Designing a minibinder for a putative 4-hydroxy-4-methyl-2-oxoglutarate aldolase

Target sequence: MSTGFQVLKRKRAVTADLASQYREVPVSTVSDSMHRLTAAGANLRPMHSAGVMAGPAITVRTRPGDNLMVHLALDVAEPGDVVVVDANGDLTNAIIGELMVMHAAKRGLAGIVIHGAIRDSAAIRGQDLPVYAAGITHRGPYKDGPGEINVPISLNGMTINPGDLIIGDEDGVLAVPYDDAEALLEAATAKNAKELEAAARFQAGTSDRTPIRARAEKLGAYFEA

Starting binder sequence: GIEEVLEEFREEFGEDYEELREYIEEMKDDLAYLYEVMKEFGPEFADEVIERYNRRSAKRSAAEVGKPELYEAFYNLLKFIAEEAKKRR

Predicted starting complex, target first:
Amino acid sequence: MSTGFQVLKRKRAVTADLASQYREVPVSTVSDSMHRLTAAGANLRPMHSAGVMAGPAITVRTRPGDNLMVHLALDVAEPGDVVVVDANGDLTNAIIGELMVMHAAKRGLAGIVIHGAIRDSAAIRGQDLPVYAAGITHRGPYKDGPGEINVPISLNGMTINPGDLIIGDEDGVLAVPYDDAEALLEAATAKNAKELEAAARFQAGTSDRTPIRARAEKLGAYFEA
Amino acid sequence: GIEEVLEEFREEFGEDYEELREYIEEMKDDLAYLYEVMKEFGPEFADEVIERYNRRSAKRSAAEVGKPELYEAFYNLLKFIAEEAKKRR
């Protein structure tokens, strides 16, 4: 045992089938179904051009600006996994680049989330693998550790346990607890269906805006005559 | 490993090595990683890495007039590393 410098095994993980069903639901809709309580953070942006991310977490806690533990995570990850790196949001040194993204793609990962910086942004934008990062810098990483794999981490106050579901789209990244992922999918799917119906009504011009004014008035809004 | 590959590159491509000397020292760990993943994932992966570099460098060469020797030196280095990785498969 070496607290602070260890590679642990993931004891549980959402299944690939469950993760794939979340690809049909916008991240914002899932967030609404979780009462918008947590988020990976507005600073975590997609660095790839298109595509959605869904898969179980391989979590990494690492010394900022160092990629030794990220390399090890790529070695232990299985097809469909999302590698999620807590580098404390540090933007001083990039911790992954194009070759590591190619490596992850070859391993069949569903994506990479870096709470830190990346480099090779143009090349990464041209690849299919979802990559999220907090920033971009050309300054390369150290490779000395320490860090831990498959321990609880936190991104901007959102706790992620190993094997939790990680989802991402153009609006950002969200973690869904392992224990909640099946039930939450049902709720989020139903909400998505309702949102699609509402959108159809707006397109057809059959929306009623009276409840909005009524609510504003109830909350104390004054409407000048 | 990568040290032996770099020494053989220097012997065979001395002018390219000297052009890249400072960059080789700065990115030695990255070159070692490249060599190891090319060995692990085999010739098709190694060829893909070379192809992506070539596409990217062609676009940069259009924007960075006056540095064709640096581009050629990097390309020769990457190809050399790939060939050494294929030999060890």

All structures and binding outcomes here are computer predictions, not measurements.

1. With the starting design as the reference, what does D30F/Y33E/R52K do? Predicted binding is reduced. Binder helix 2 gains an aromatic ring at one site and trades one for a carboxylate at another, while helix 3 keeps its positive charge. Neither design can be placed reliably on the target, so contacts offer no explanation.

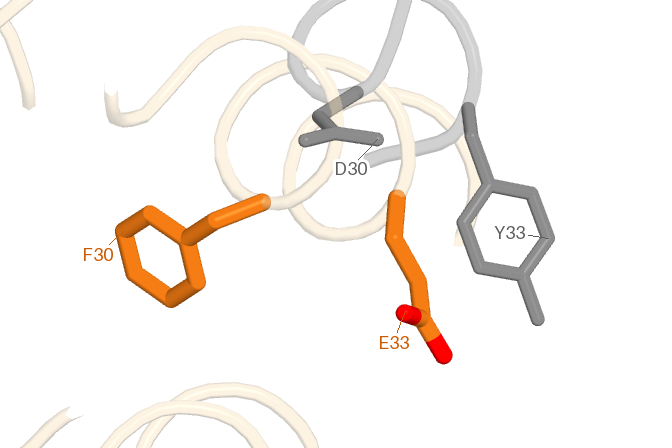
Y33E and D30F, with the old binder overlaid on the new pose, old side chains gray and new ones orange; target residues, blue in close-ups, are too distant to appear. Here and below, any dashes link polar atoms that lie close in one sampled model; the text follows the consensus of the predictions, so the two can differ.

2. How does E40D/G42D/A85V fare? It is computed to be unfavorable. Binder helix 2 receives two aspartates and helix 4 a valine, and the placement stays uncertain. Both residue types are modest helix formers, which might matter, but no substitution can be singled out.

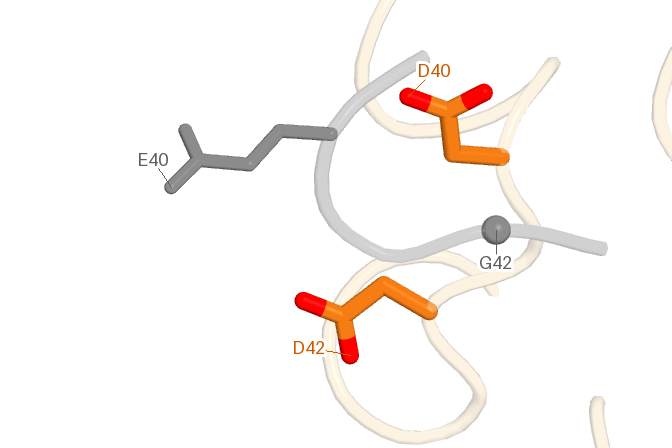
E40D and G42D, with the old binder overlaid on the new pose and no target residue nearby.

3. What follows from Y33T alone, in binder helix 2? Predicted binding is reduced. There are no dependable contacts to compare, though both variants that remove this tyrosine do worse, suggesting that its large ring is useful.

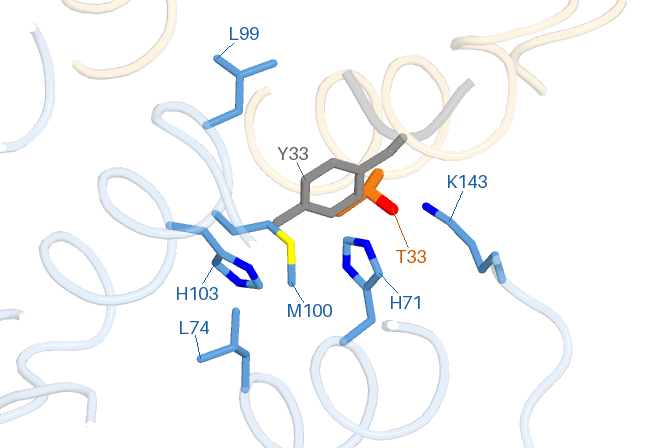
Y33T with target H71, L74, L99, M100, H103 and K143.

4. And L34T, one position along? This substitution is computed to be unfavorable. A smaller, more polar side chain replaces leucine, so lost hydrophobic surface is a possible cause, but the binding geometry is unresolved.

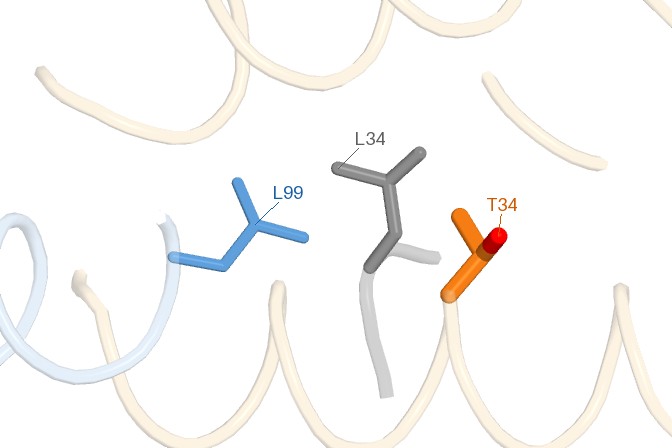
L34T beside target L99.

5. How does L34Q compare with the reference? Predicted binding is reduced, again without a trustworthy placement. Glutamine is longer than threonine, so the shared result points tentatively to polarity as the problem at binder position 34.

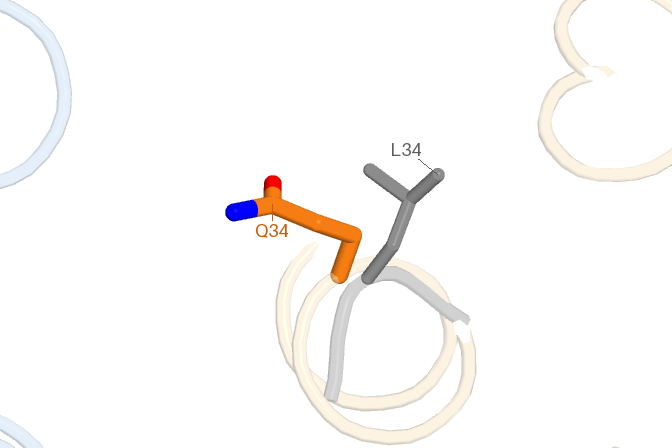
L34Q, with the old binder overlaid on the new pose and no target residue in range.

6. What is the effect of F45W, in the loop after binder helix 2? It is computed to be unfavorable. The aromatic side chain grows, but both complexes are too uncertain to show why that matters.

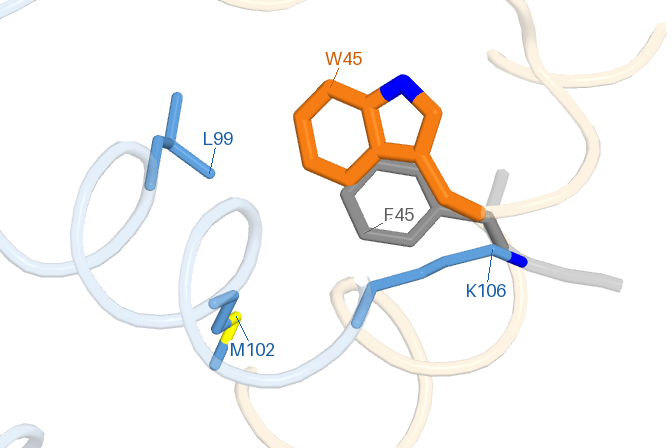
F45W with target L99, M102 and K106.

7. What does the charge reversal D30R do in binder helix 2? It reduces predicted binding, and the starting design remains the reference. No contacts can be trusted, but both variants lacking this aspartate do worse, consistent with a preference for negative charge.

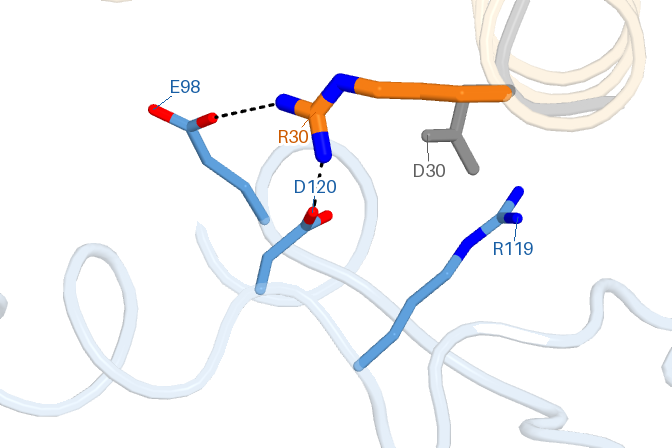
D30R with target E98, R119 and D120, the old binder overlaid on the new pose.

8. How does V49T, in binder helix 3, fare? Predicted binding is greatly improved, and this variant becomes the reference. The binder now takes a well-defined position, with its T49 resting against target M102. Threonine keeps valine's branched shape while exchanging a methyl for a hydroxyl. It may suit a partly exposed spot beside the methionine, although this contact alone does not explain so large a gain.

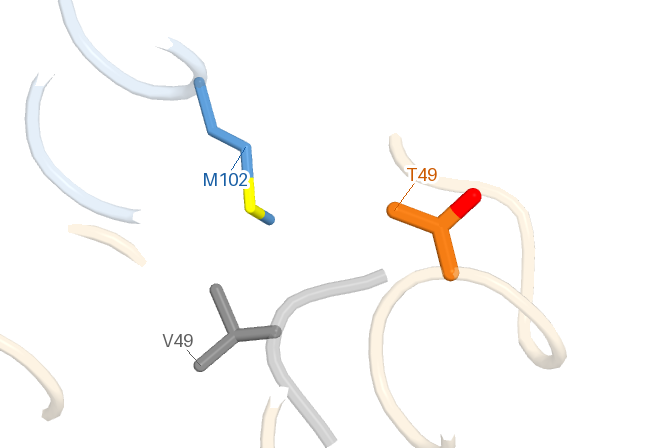
V49T beside target M102, with the old binder overlaid on the new pose.

9. With T49 carried forward, what does E44R do in binder helix 2? It is computed to be unfavorable. Binder E44 lies against target K106 and hydrogen-bonds to it through the backbone. R44 keeps both interactions and adds a hydrogen bond to the lysine's backbone, while binder Y53 and R56 gain contact with target M102 and A123, respectively. Placing a positive charge beside the lysine plausibly outweighs these additions.

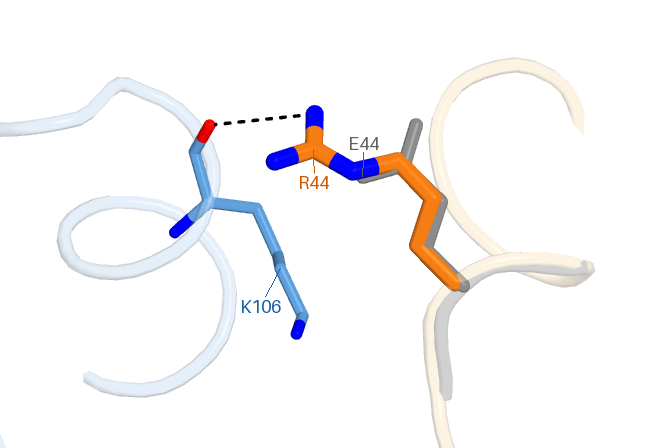
E44R beside target K106.

10. What happens with E19L/N76R/K79R? Predicted binding is sharply reduced. None of the original residues, in binder helices 2 and 4, touches the target consistently, yet the variant loses its defined placement. Any effect is presumably indirect and cannot be assigned to one substitution.

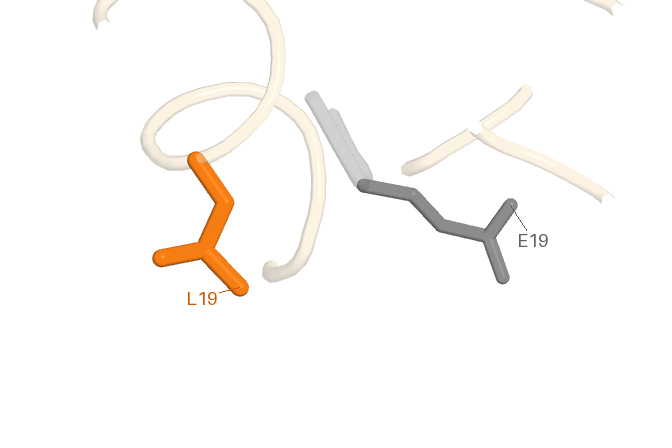
E19L, with the variant overlaid on the earlier pose and no target residue nearby.

11. How does R60Y, in binder helix 3, compare? It is computed to be strongly unfavorable. Binder R60 forms a salt bridge with target D120 and lies against target R119 despite their like charges. With tyrosine, the complex becomes uncertain. A neutral ring cannot replace the salt bridge, which probably helps anchor this helix.

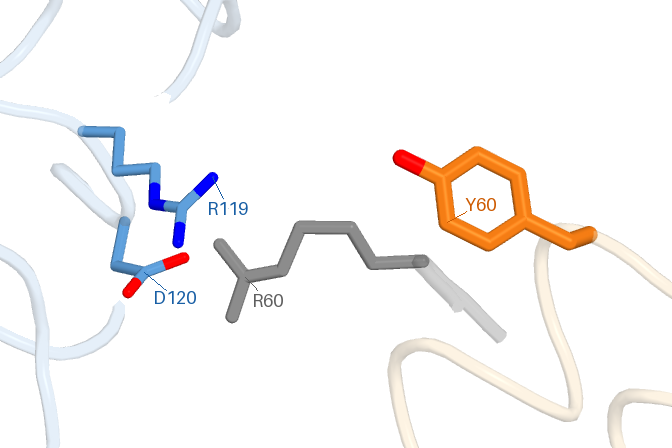
R60Y with target R119 and D120, the variant overlaid on the earlier pose.

12. What comes of I2V/N54I/N76R? Predicted binding is greatly reduced. These sites in binder helices 1, 3 and 4 have no persistent target partners, so contacts do not explain why the placement becomes unreliable. N76R also appears in variant 10, making it a suspect, but neither variant isolates it.

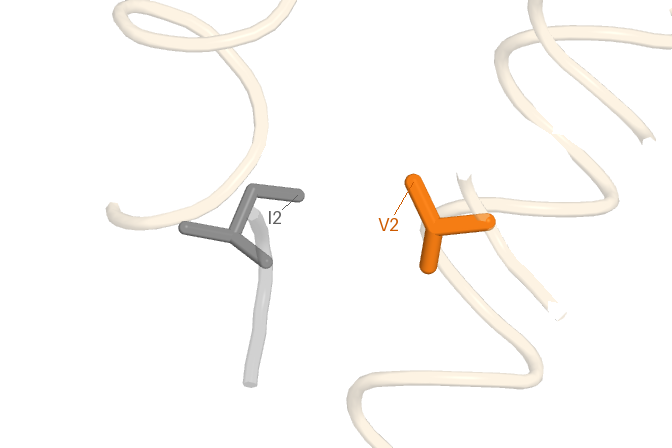
I2V, with the variant overlaid on the earlier pose and no target residue in range.

13. What does F45W do now that the binder carries T49? The substitution is computed to be highly unfavorable. Binder F45 sits against target M102 and K106, whereas W45 meets target L99 and M102. Binder V37 also loses contact with target L99, and binder T49 with target M102. The larger ring appears to crowd its neighbors off this hydrophobic patch.

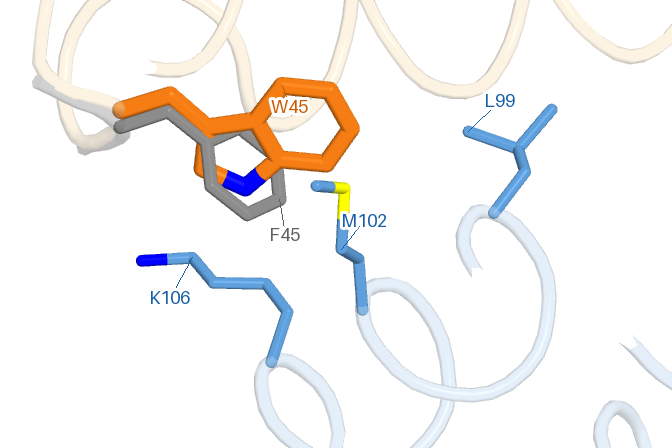
F45W among target L99, M102 and K106.

14. What about N54I by itself? Predicted binding is essentially unchanged, and the reference stays. Neither asparagine nor isoleucine at this site in binder helix 3 engages the target steadily. N54I alone therefore does not reproduce the loss in variant 12.

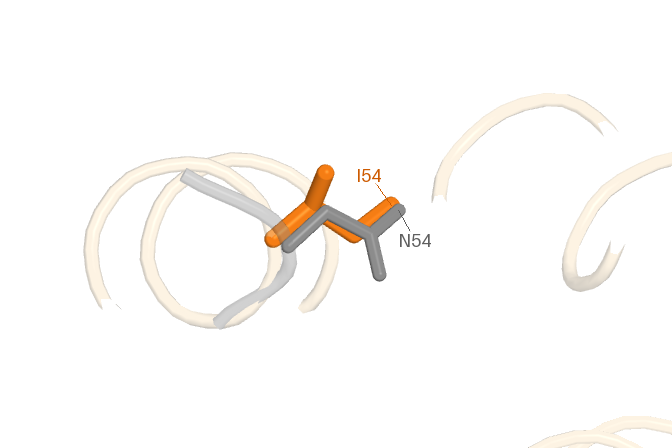
N54I, with no target residue close enough to show.

15. How does F13Y/P43N/N54I fare? Predicted binding is improved, and all three substitutions join V49T in the new reference. None of these positions holds a lasting target contact before or after. Replacing proline in binder helix 2 might relax the backbone near binder E44 and F45, or the new hydroxyl at loop position 13 might support the fold. N54I makes little difference alone, but the contributions within this combination are unresolved.

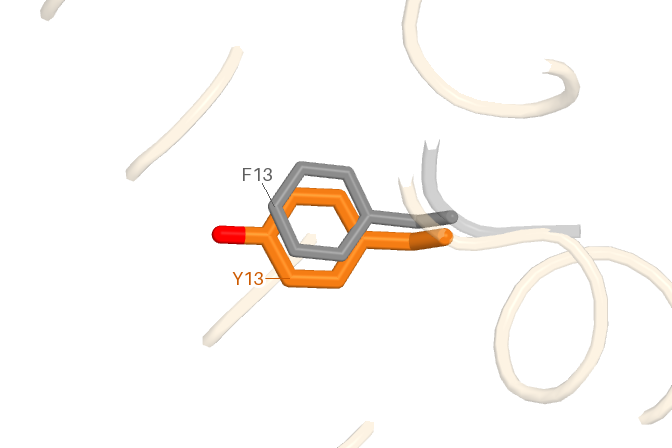
F13Y, with no target residue close enough to show.

16. What does F45L do in the binder's loop? It is computed to be unfavorable. Phenylalanine reaches both target M102 and K106, while leucine retains only K106. A new contact between binder Y53 and target M102 evidently does not compensate. Together with F45W, this suggests that a phenyl ring has the size and shape to span the site without crowding it.

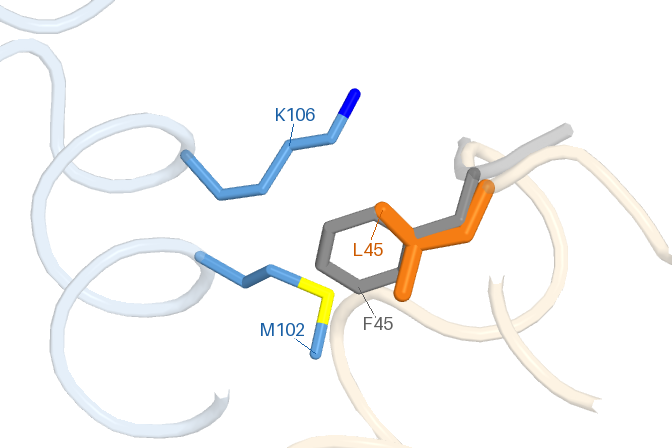
F45L with target M102 and K106.

17. What is the effect of L34F in binder helix 2? Predicted binding is about the same, so the reference keeps leucine. Either side chain rests on target L99. Since threonine and glutamine are computed to be unfavorable in the starting design, hydrophobic character seems more important here than exact shape.

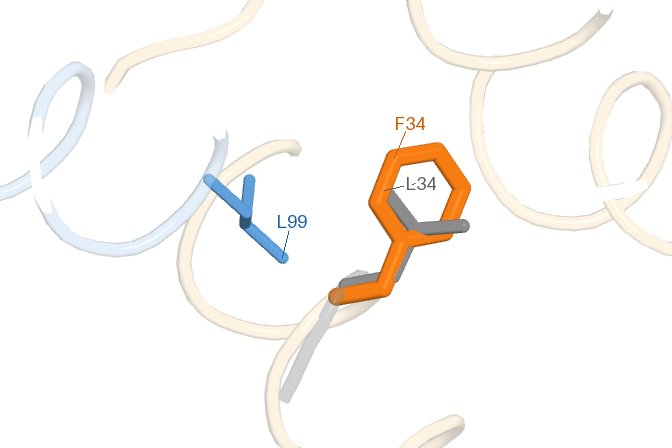
L34F beside target L99.

The best design overall is variant 15, which carries F13Y/P43N/V49T/N54I and has a confidently modelled interface and far better predicted binding than the start.

Its sequence: GIEEVLEEFREEYGEDYEELREYIEEMKDDLAYLYEVMKEFGNEFADETIERYIRRSAKRSAAEVGKPELYEAFYNLLKFIAEEAKKRR

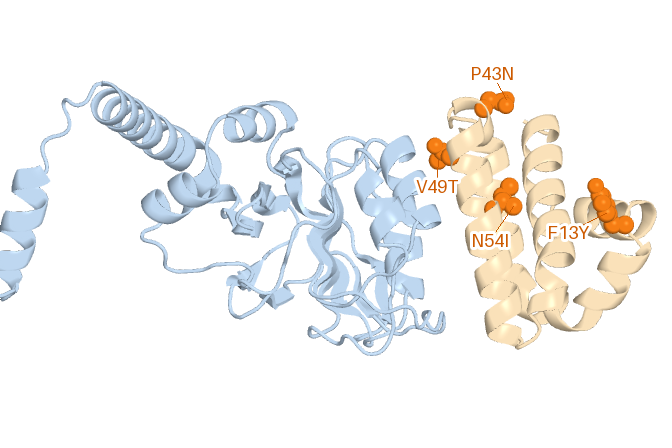
The whole final complex, with the target pale blue, the binder pale orange and side chains that differ from the start as orange spheres.

The predictions favor a binder that covers the target's helical surface around L99, M102 and H103 with aromatic and hydrophobic side chains. Binder Y33 lies against target H71, L99, M100 and H103 and hydrogen-bonds to H103. Binder position 34 accepts leucine or phenylalanine against target L99. At target M102, the preferred binder residues are phenylalanine at 45 and threonine at 49, the only single substitution to improve predicted binding. Binder V37 meets target L99 and H103, binder F41 meets target H103, K106 and R107, and binder Y53 meets target E98 and L99, though no variant tests these three.

Around that patch, the predictions favor complementary charges. Binder D30, R56, R60 and E64 form salt bridges with target K143, E98, D120 and R119, respectively, and binder E44 sits beside target K106. The variants support arginine at 60 and acidic residues at 44 and, more tentatively, 30.

On the binder, the predictions argue against removing the ring at 33, making 34 polar, placing tryptophan or leucine at 45, reversing the charge at 30 or 44, or giving up the salt bridge at 60. Positions away from the target also deserve care, since combined substitutions there move predicted binding in both directions.